Substitutions in a minibinder against an Ancylostoma SCP domain-containing protein

The starting design was a helical minibinder of 84 residues, resting by its first and third helices against an SCP domain-containing protein from Ancylostoma. All structures and binding outcomes described here were predicted in silico from a model's assessment of the interface, and none was measured.

Target sequence: MASMEKLLLLLTVTLAAAYYTEDGEYIRRHIIVRNSGKCSIARNMRELIDRHHNYLRQKVAHGEEYLGKKFDEQEMCGLVYDCDLERVADQEQQKPGTAAAQKLGVVRFKREYKGSQLSAVQAGLEALVNDNDKLRQMTNPKATRFGCYVRYGRFPPKNVPEVDVVCVYDKKTRRKDAQKPKGDFCYEHFEEGDEESRKCSFYKNAKCLWDLCYVLEEGEEPNAP

Starting binder sequence: GLEKLEKLFNEFKEYTEDTEENYKSKEDLEKRLKKLDKKKEKFMKEYEKYKNKESEVVYSIIEDWPYVLADAEDLKEDYEKLKQ

Predicted starting complex, target first:
């Protein structure tokens, strides 16, 4: 009995640890960061937020069920994490409306926590799929860049330990933009005999990376671990 | 009291959202914007009575207000574009 419980615990801990470590390694290969020297939130928090967004977008692109939601296959841009937008998210958190004045998209949430701040942010991001407006902003197929800021503290009115997360996106999502999913996720054909490549169409300069269309500026490349 | 404030806020917010999804023409948008301005005025008048009250209702409104206002301003910009 003790050995079976120990085995099951080891399996669950191993999977969780491999998820963070392996996903962290994998995510660094998928994470493209603009102006990384200007980022102020912790790297592991930034990577958690980026991984959530781009994994969610990949699931949407594939038309896969994810977090209890079913999506239709579609073309989807990948998000470059932009530390200039992280700075805008910091400003937005201090003075709400700053990002809207610049016509940028915003998602904001607060979540109580008693342990890990990383876990609270992850759970909060996952819960957002149940908020249609925030989900639309996080999965806007034509958004190409984002950045977020995270604060910890006790905030009115509850004054309990909370994370306060603001994310800012280069394309604001409007309700009038509600539309059926369009196109297919991109795919680069590597071998003769495979299905033909499916190309990015929303932006001429987009590069297909990990089934997402990344709009890259000069010098923006996936960094090696 | 706070029930009336919350109702007026929700009416303004919901009408902004409905307009964004469902306006049918430049003329319809113009009519909706005038009605939206009246709803905003009713809300603001009631809000002044409670703006300093420490309650979840007032705090929630303070957090949402900049975004609802920005959405309403976007609709005014849509109208100005349609006039051109």
């Amino acid at each position: 009995m003790a050995s079976m419980e120990k085995l099951l615990l080891l399996l669950t801990v191993t999977l969780a640890a491999a998820y963070y470590t392996e996903d962290g390694e994998y995510i660094r290969r998928h994470i493209i960061v603009r102006n990384s020297g200007k980022c102020s939130i912790a790297r592991n928090m930034r990577e958690l937020i980026d991984r959530h967004h781009n994994y969610l977008r990949q699931k949407v692109a594939h038309g896969e069920e994810y977090l209890g939601k079913k999506f239709d296959e579609q073309e989807m841009c990948g998000l470059v994490y932009d530390c200039d937008l992280e700075r805008v998210a910091d400003q937005e958190q201090q003075k709400p409306g700053t990002a809207a004045a610049q016509k940028l998209g915003v998602v904001r949430f607060k979540r109580e926590y008693k342990g890990s701040q990383l876990s609270a942010v992850q759970a909060g991001l996952e819960a957002l799929v149940n908020d249609n407006d925030k989900l639309r902003q996080m999965t806007n197929p034509k958004a190409t860049r984002f950045g977020c800021y995270v604060r910890y503290g006790r905030f009115p009115p509850k004054n309990v330990p909370e994370v306060d997360v603001v994310c800012v996106y280069d394309k604001k999502t409007r309700r009038k933009d509600a539309q059926k999913p369009k196109g297919d996720f991109c795919y680069e054909h590597f071998e003769e005999g495979d299905e033909e490549s499916r190309k990015c169409s929303f932006y001429k300069n987009a590069k297909c990376l990990w089934d997402l269309c990344y709009v890259l500026e000069e010098g923006e490349e996936p960094n090696a671990p | 009291g706070l029930e009336k404030l919350e109702k007026l806020f929700n009416e303004f917010k919901e009408y902004t959202e409905d307009t964004e999804e469902n306006y049918k023409s430049k003329e319809d948008l113009e009519k909706r914007l005038k009605k939206l301005d009246k709803k905003k005025e009713k809300f603001m008048k009631e809000y002044e009575k409670y703006k300093n009250k420490e309650s979840e209702v007032v705090y929630s409104i303070i957090e949402d207000w900049p975004y609802v206002l920005a959405d309403a301003e976007d609709l005014k910009e849509d109208y100005e574009k349609l006039k051109q």

On the binder's first helix, Glu17 and Glu20 met a basic target loop containing Arg174, Arg175 and Lys176. On the third, Glu56 and Tyr59 lay against the target's Pro156–Pro157 loop, Pro66 against target Pro96, and Tyr67 against target Glu92 and Val106. Binder Glu63, Asp71, Asp74, Glu77 and Asp78 formed salt bridges with target lysines and an arginine. Each trial was compared with the parent sequence, the best design up to that point.

Trial 1 changed glutamate 20 to phenylalanine and glutamate 77 to alanine, and was predicted to diminish binding sharply. Binder Glu20 had paired with target Arg174 and hydrogen-bonded to the Arg175 backbone, while binder Glu77 had paired with target Lys103. Neither replacement could form these bonds, and no reliable binding arrangement emerged.

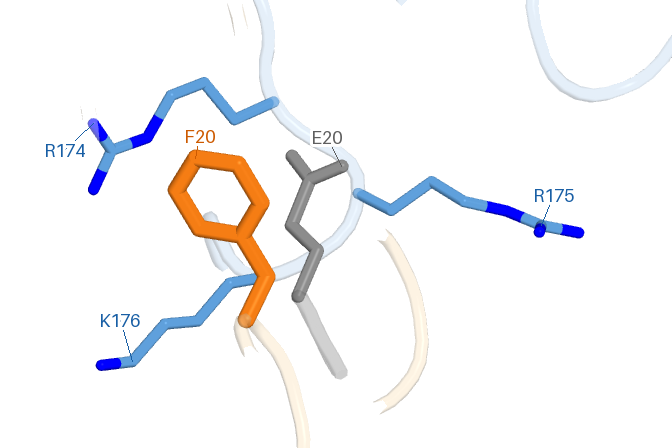
Glutamate 20 to phenylalanine near target Arg174, Arg175 and Lys176, with the old side chain gray, the new one orange and target residues blue. Dashes in these pictures mark polar contacts in a single prediction; the text follows the consensus of the predictions, so the two can differ.

Trial 2 combined tyrosine 59 to isoleucine with tyrosine 67 to phenylalanine, for a large predicted loss. Phenylalanine lacked the hydroxyl that probably made Tyr67's hydrogen bond to target Glu92, and isoleucine offered a smaller side chain to the target's proline pair. The complex could not be modelled with confidence, and the two effects could not be separated.

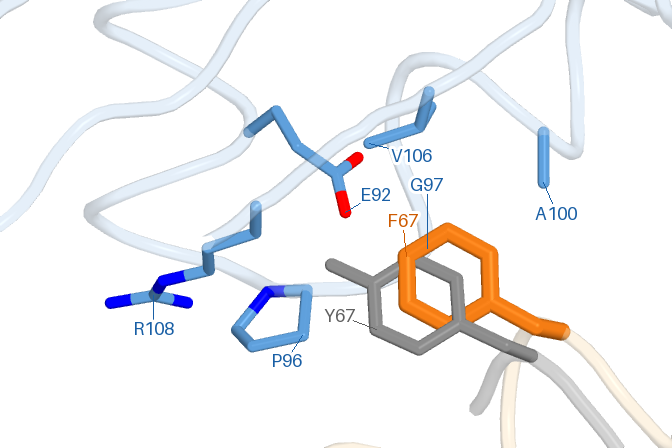
Tyrosine 67 to phenylalanine, with target Glu92, Pro96, Gly97, Ala100, Val106 and Arg108.

In trial 3, glutamate 20 to tyrosine with glutamate 63 to methionine was far inferior by the score. The pair removed the charges that had engaged target Arg174 and Lys110, which may explain why the binder's placement became uncertain.

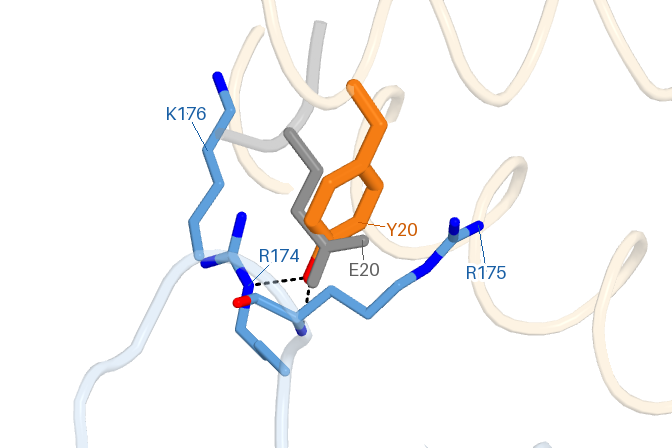
Glutamate 20 to tyrosine, with target Arg174, Arg175 and Lys176.

Trial 4, glutamate 21 to tyrosine with proline 66 to leucine, underperformed in silico. Binder Glu21 had only grazed target Arg175, whereas binder Pro66 had rested on target Pro96. Leucine may have disturbed that fit or the local helix shape, but there was no dependable model in which to check.

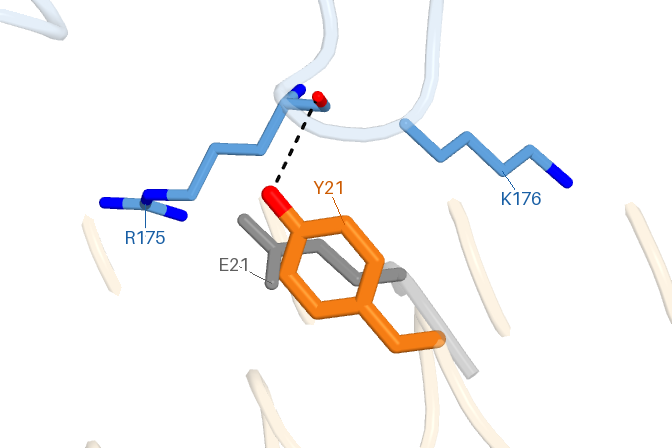
Glutamate 21 to tyrosine, with target Arg175 and Lys176.

Trial 5 changed glutamate 17 to tyrosine and tryptophan 65 to histidine, and the predicted effect was positive. Binder Glu17 had formed a salt bridge with target Arg175 but also lay near the like-charged target Asp133. Tyrosine kept the packing against Arg175, as aromatic rings often do with arginine, without that repulsion. Position 65 made no persistent target contact before or after, although binder Pro66 now also reached target Gly97, and binder Tyr67 reached target Ala100. Neither substitution could be credited alone, and both entered the parent sequence.

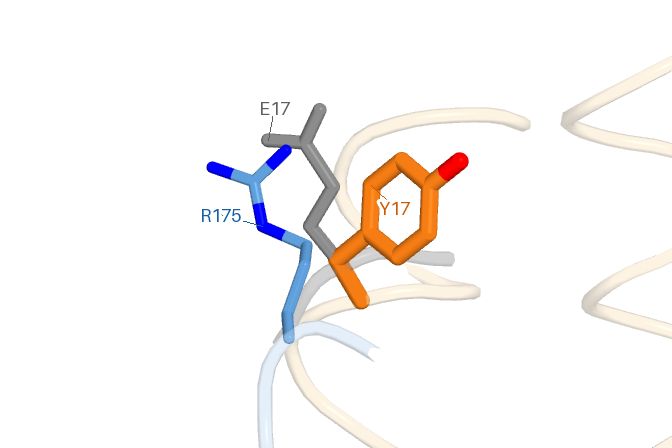
Glutamate 17 to tyrosine, with target Arg175.

Trial 6, glycine 1 to serine, gave a large predicted loss. Neither residue made lasting contact with the target from the binder's N terminus. Binder Glu56 lost its packing against target Pro157, but the contacts did not explain so large an effect.

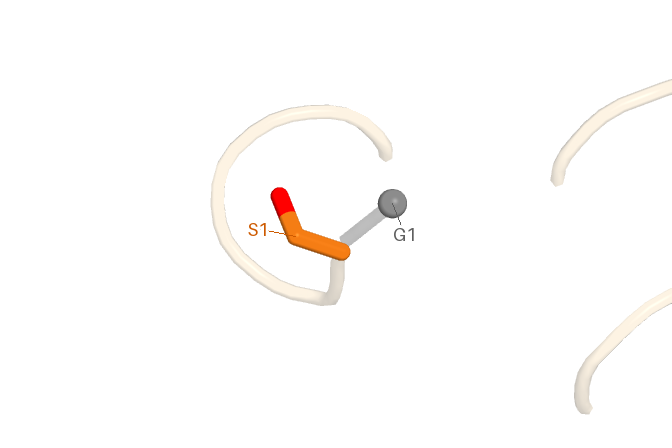
Glycine 1 to serine, with no target residue near enough to be drawn.

Trial 7 paired glutamate 20 to phenylalanine with glutamate 63 to alanine and strongly underperformed in silico. Binder Phe20 lay against target Arg175 and Lys176 but gave up the salt bridge to Arg174. Binder Ala63 lost the bridge to target Lys110 and only brushed Pro96. New contacts, from binder Ile62 to target Pro96 and binder Asp74 to target Arg174, apparently did not make up for the two missing carboxylates.

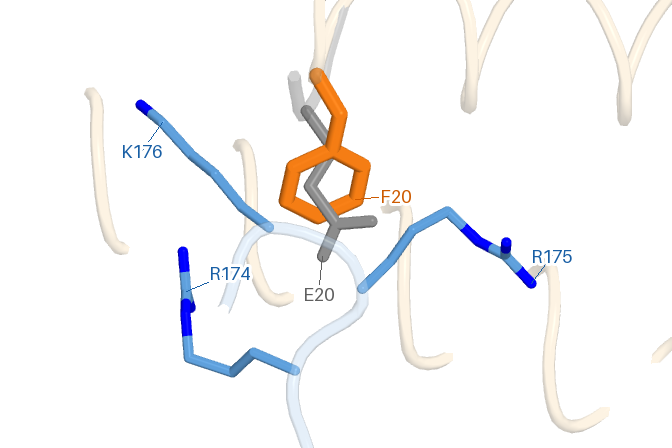
Glutamate 20 to phenylalanine, with target Arg174, Arg175 and Lys176.

Trial 8 changed glutamate 21 to leucine and tyrosine 59 to isoleucine, and was predicted to boost binding. Binder Glu21 had by then formed a salt bridge with target Arg175. Leucine instead packed against both Arg175 and Lys176, whose long side chains offer nonpolar surface below their charged tips. Binder Ile59 preserved the contact with target Pro156 and Pro157. Binder Glu54 also reached Pro156, and binder Glu20 gained a hydrogen bond to the target's Lys176 backbone while leaving Arg174. Both substitutions were carried forward, with their separate shares unknown. Ile59, also present in trial 2, was evidently acceptable in this setting.

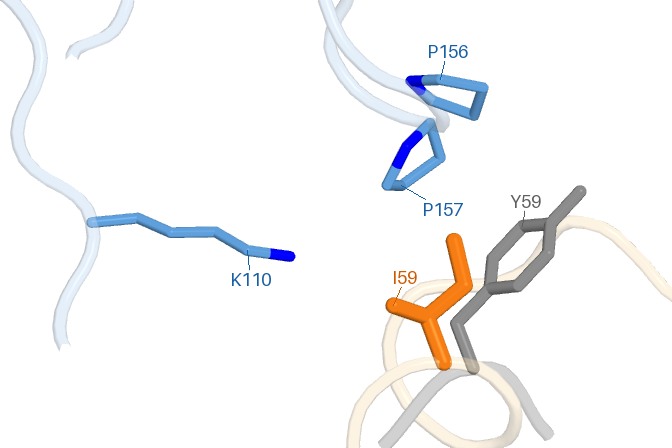
Tyrosine 59 to isoleucine, with target Lys110, Pro156 and Pro157.

Trial 9, tyrosine 67 to arginine, was superior by the score. Binder Tyr67 had touched target Glu92, Gly97, Ala100 and Val106, hydrogen-bonding to the first two. Arginine instead lay along target Lys172 and hydrogen-bonded to the Thr173 backbone. Its reach and hydrogen-bond donors seemed to outweigh the nearness of two positive charges, and Arg67 joined the parent sequence.

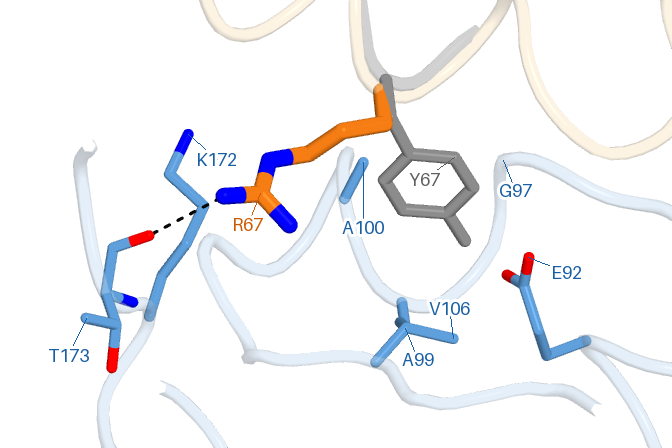
Tyrosine 67 to arginine, with target Glu92, Gly97, Ala100, Val106, Lys172 and Thr173.

For trial 10, glutamate 20 to arginine, the predicted effect was strongly negative. Binder Glu20 had hydrogen-bonded to the backbone of target Arg175 and Lys176. Arginine could not accept such bonds and brought positive charge to an already basic loop, plausibly explaining why no convincing complex was obtained.

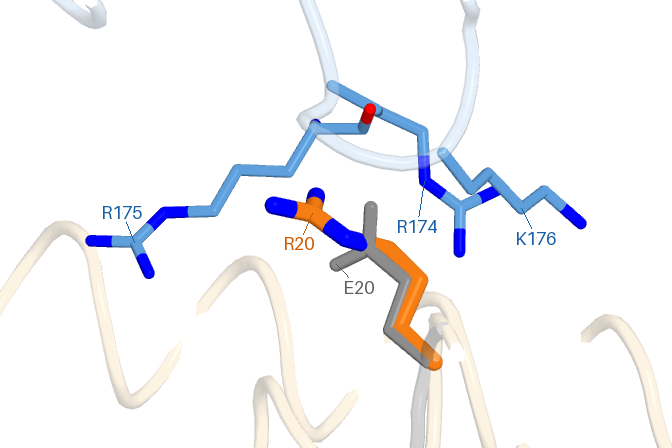
Glutamate 20 to arginine, overlaid on the earlier design's pose, with target Arg174, Arg175 and Lys176.

Trial 11, tyrosine 17 to phenylalanine with isoleucine 59 to leucine, was far inferior by the score. Binder Phe17 still packed against target Arg175, but binder Leu59 only skimmed target Lys110 and the two prolines, and binder Leu21 lost contact with target Lys176. Isoleucine's branching may have fitted the prolines better, although the lost tyrosine hydroxyl could also have mattered.

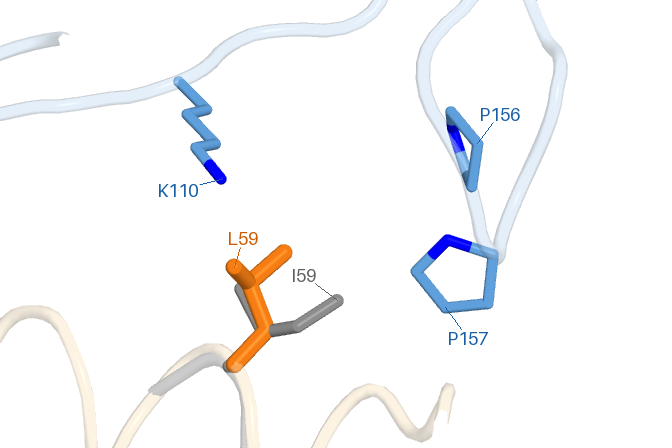
Isoleucine 59 to leucine, with target Lys110, Pro156 and Pro157.

Trial 12, aspartate 78 to asparagine, was predicted to diminish binding greatly. Binder Asp78 had formed salt bridges with target Arg174 and Lys176, whereas the neutral amide held no steady contact. Binder Glu20 also lost its bond to the Lys176 backbone. Since aspartate and asparagine are similar in size, the result pointed to a need for negative charge.

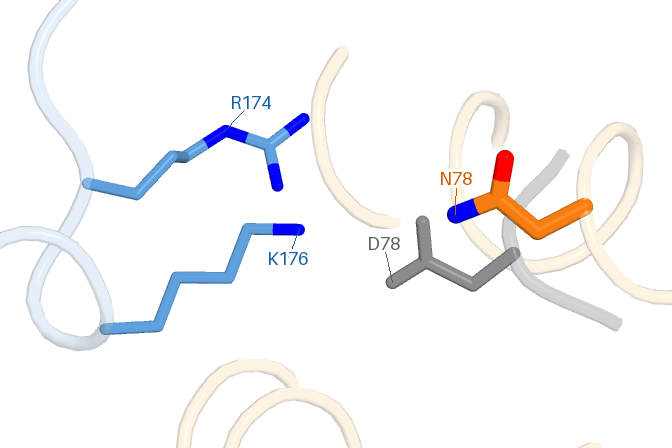
Aspartate 78 to asparagine, with target Arg174 and Lys176.

Trial 13 changed leucine 21 to aspartate and glutamate 54 to aspartate, for a large predicted loss. Binder Asp21 formed a salt bridge with target Arg175 in place of leucine's packing against Arg175 and Lys176. The shorter Asp54, in a binder loop, hardly reached target Pro156, and binder Arg67 came away from target Lys172. The added charge pair apparently could not offset the lost packing.

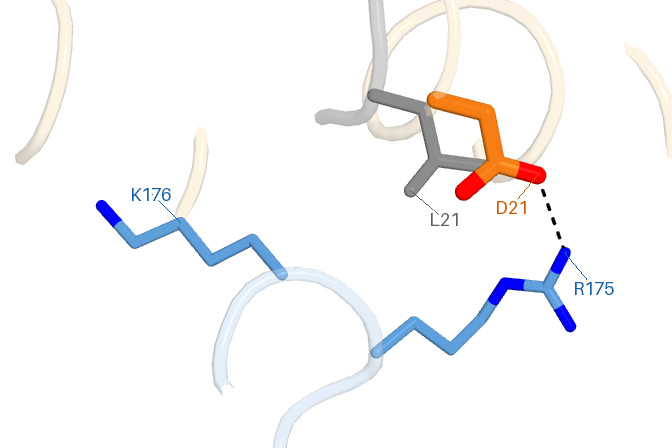
Leucine 21 to aspartate, with target Arg175 and Lys176.

In trial 14, glutamate 54 to alanine with arginine 67 to threonine underperformed by a wide margin in silico. Binder Ala54 lost contact with target Pro156. Binder Thr67 touched target Ala100, Val106 and Lys172 but made no hydrogen bond to Thr173. The binder shifted, taking Leu21 off target Arg175 and Ile59 off target Pro156, which suggested that one or both of the longer side chains had helped position it.

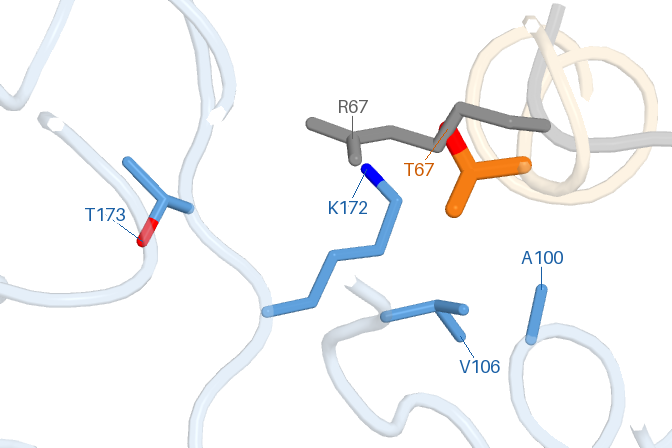
Arginine 67 to threonine, with target Ala100, Val106, Lys172 and Thr173.

Trial 15, isoleucine 59 to arginine, left predicted binding about unchanged. Binder Arg59 abandoned the prolines and formed salt bridges with target Glu162 and Asp164, while lying against the like-charged Lys110. These gains and costs appeared to balance, and the parent sequence kept isoleucine.

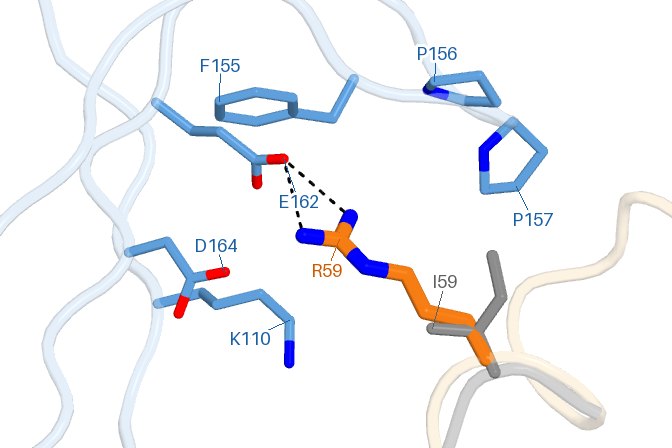
Isoleucine 59 to arginine, with target Lys110, Pro156, Pro157, Glu162 and Asp164.

For trial 16, glutamate 20 to glutamine, the predicted effect was sharply negative. Binder Gln20 kept the hydrogen bond to the target's Arg175 backbone and touched Arg174, but lost both the bond and the packing to Lys176. Binder Arg67 also left target Lys172 and Thr173. The charged carboxylate, with two accepting oxygens, seemed to hold this loop better than an amide did.

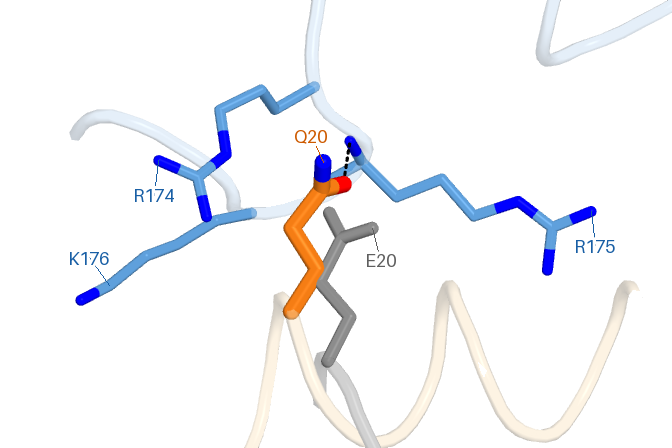
Glutamate 20 to glutamine, with target Arg174, Arg175 and Lys176.

Trial 17, aspartate 78 to tryptophan, was predicted to diminish binding markedly. The indole made no stable contact in place of the salt bridges to target Arg174 and Lys176, and binder Glu20 lost its hold on Lys176. As with asparagine, the missing charge was the likely cause.

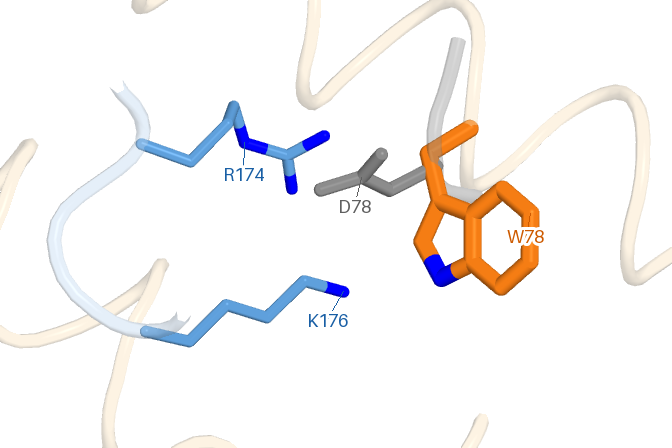
Aspartate 78 to tryptophan, with target Arg174 and Lys176.

Trial 18, lysine 38 to glutamate, was roughly neutral in silico. This position on the binder's second helix had no consistent target contact with either charge, and the substitution was not retained.

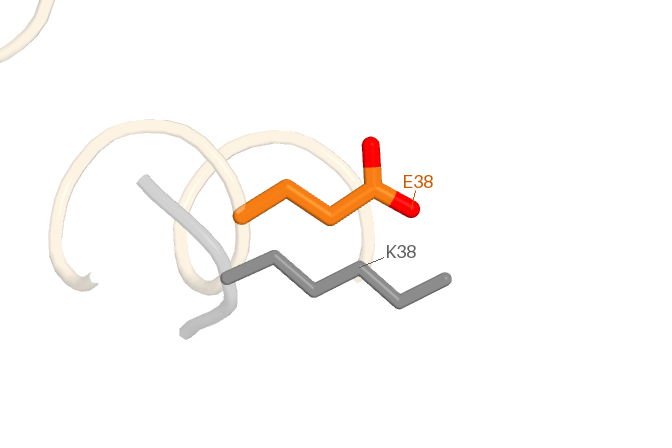
Lysine 38 to glutamate, with no target residue near enough to be drawn.

The best design overall came from trial 9 and carried Tyr17, Leu21, Ile59, His65 and Arg67. Its interface was modelled with confidence, and it far outperformed the starting design in silico.

Final binder sequence: GLEKLEKLFNEFKEYTYDTELNYKSKEDLEKRLKKLDKKKEKFMKEYEKYKNKESEVVISIIEDHPRVLADAEDLKEDYEKLKQ

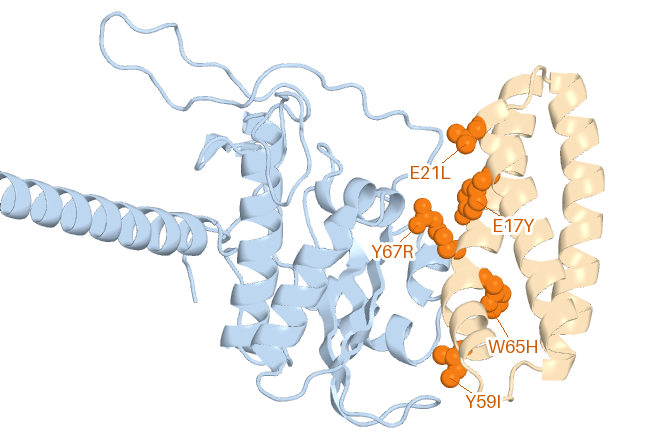
The final complex, with the target pale blue, the binder pale orange and the side chains that differ from the start as orange spheres.

The predictions favored a binder that held the target's Lys172–Lys176 loop with both charge and packing. The clearest needs were binder Glu20, bonded to the loop's backbone, and Asp78, paired with its Arg174 and Lys176. Binder Arg67 was preferred to tyrosine and reached the backbone of target Thr173. Binder Tyr17 and Leu21 supplied aromatic and aliphatic packing against target Arg175, though each was tested only alongside another substitution. At target Pro156 and Pro157, the favored design used Ile59 and the long side chain of Glu54, with Arg59 a comparable alternative that engaged nearby acids. It also kept binder Pro66 against target Pro96 and Gly97, Glu63 against target Arg108 and Lys110, and Asp71, Asp74 and Glu77 facing target Lys103 and Lys172, none of them tested singly. The predictions argued against neutral or positive residues at binder position 20, against losing the charge at 78, and against serine at 1, for reasons that remained unclear. They also disfavored combinations that shortened the side chains at 21, 54 or 67, or put leucine at 59.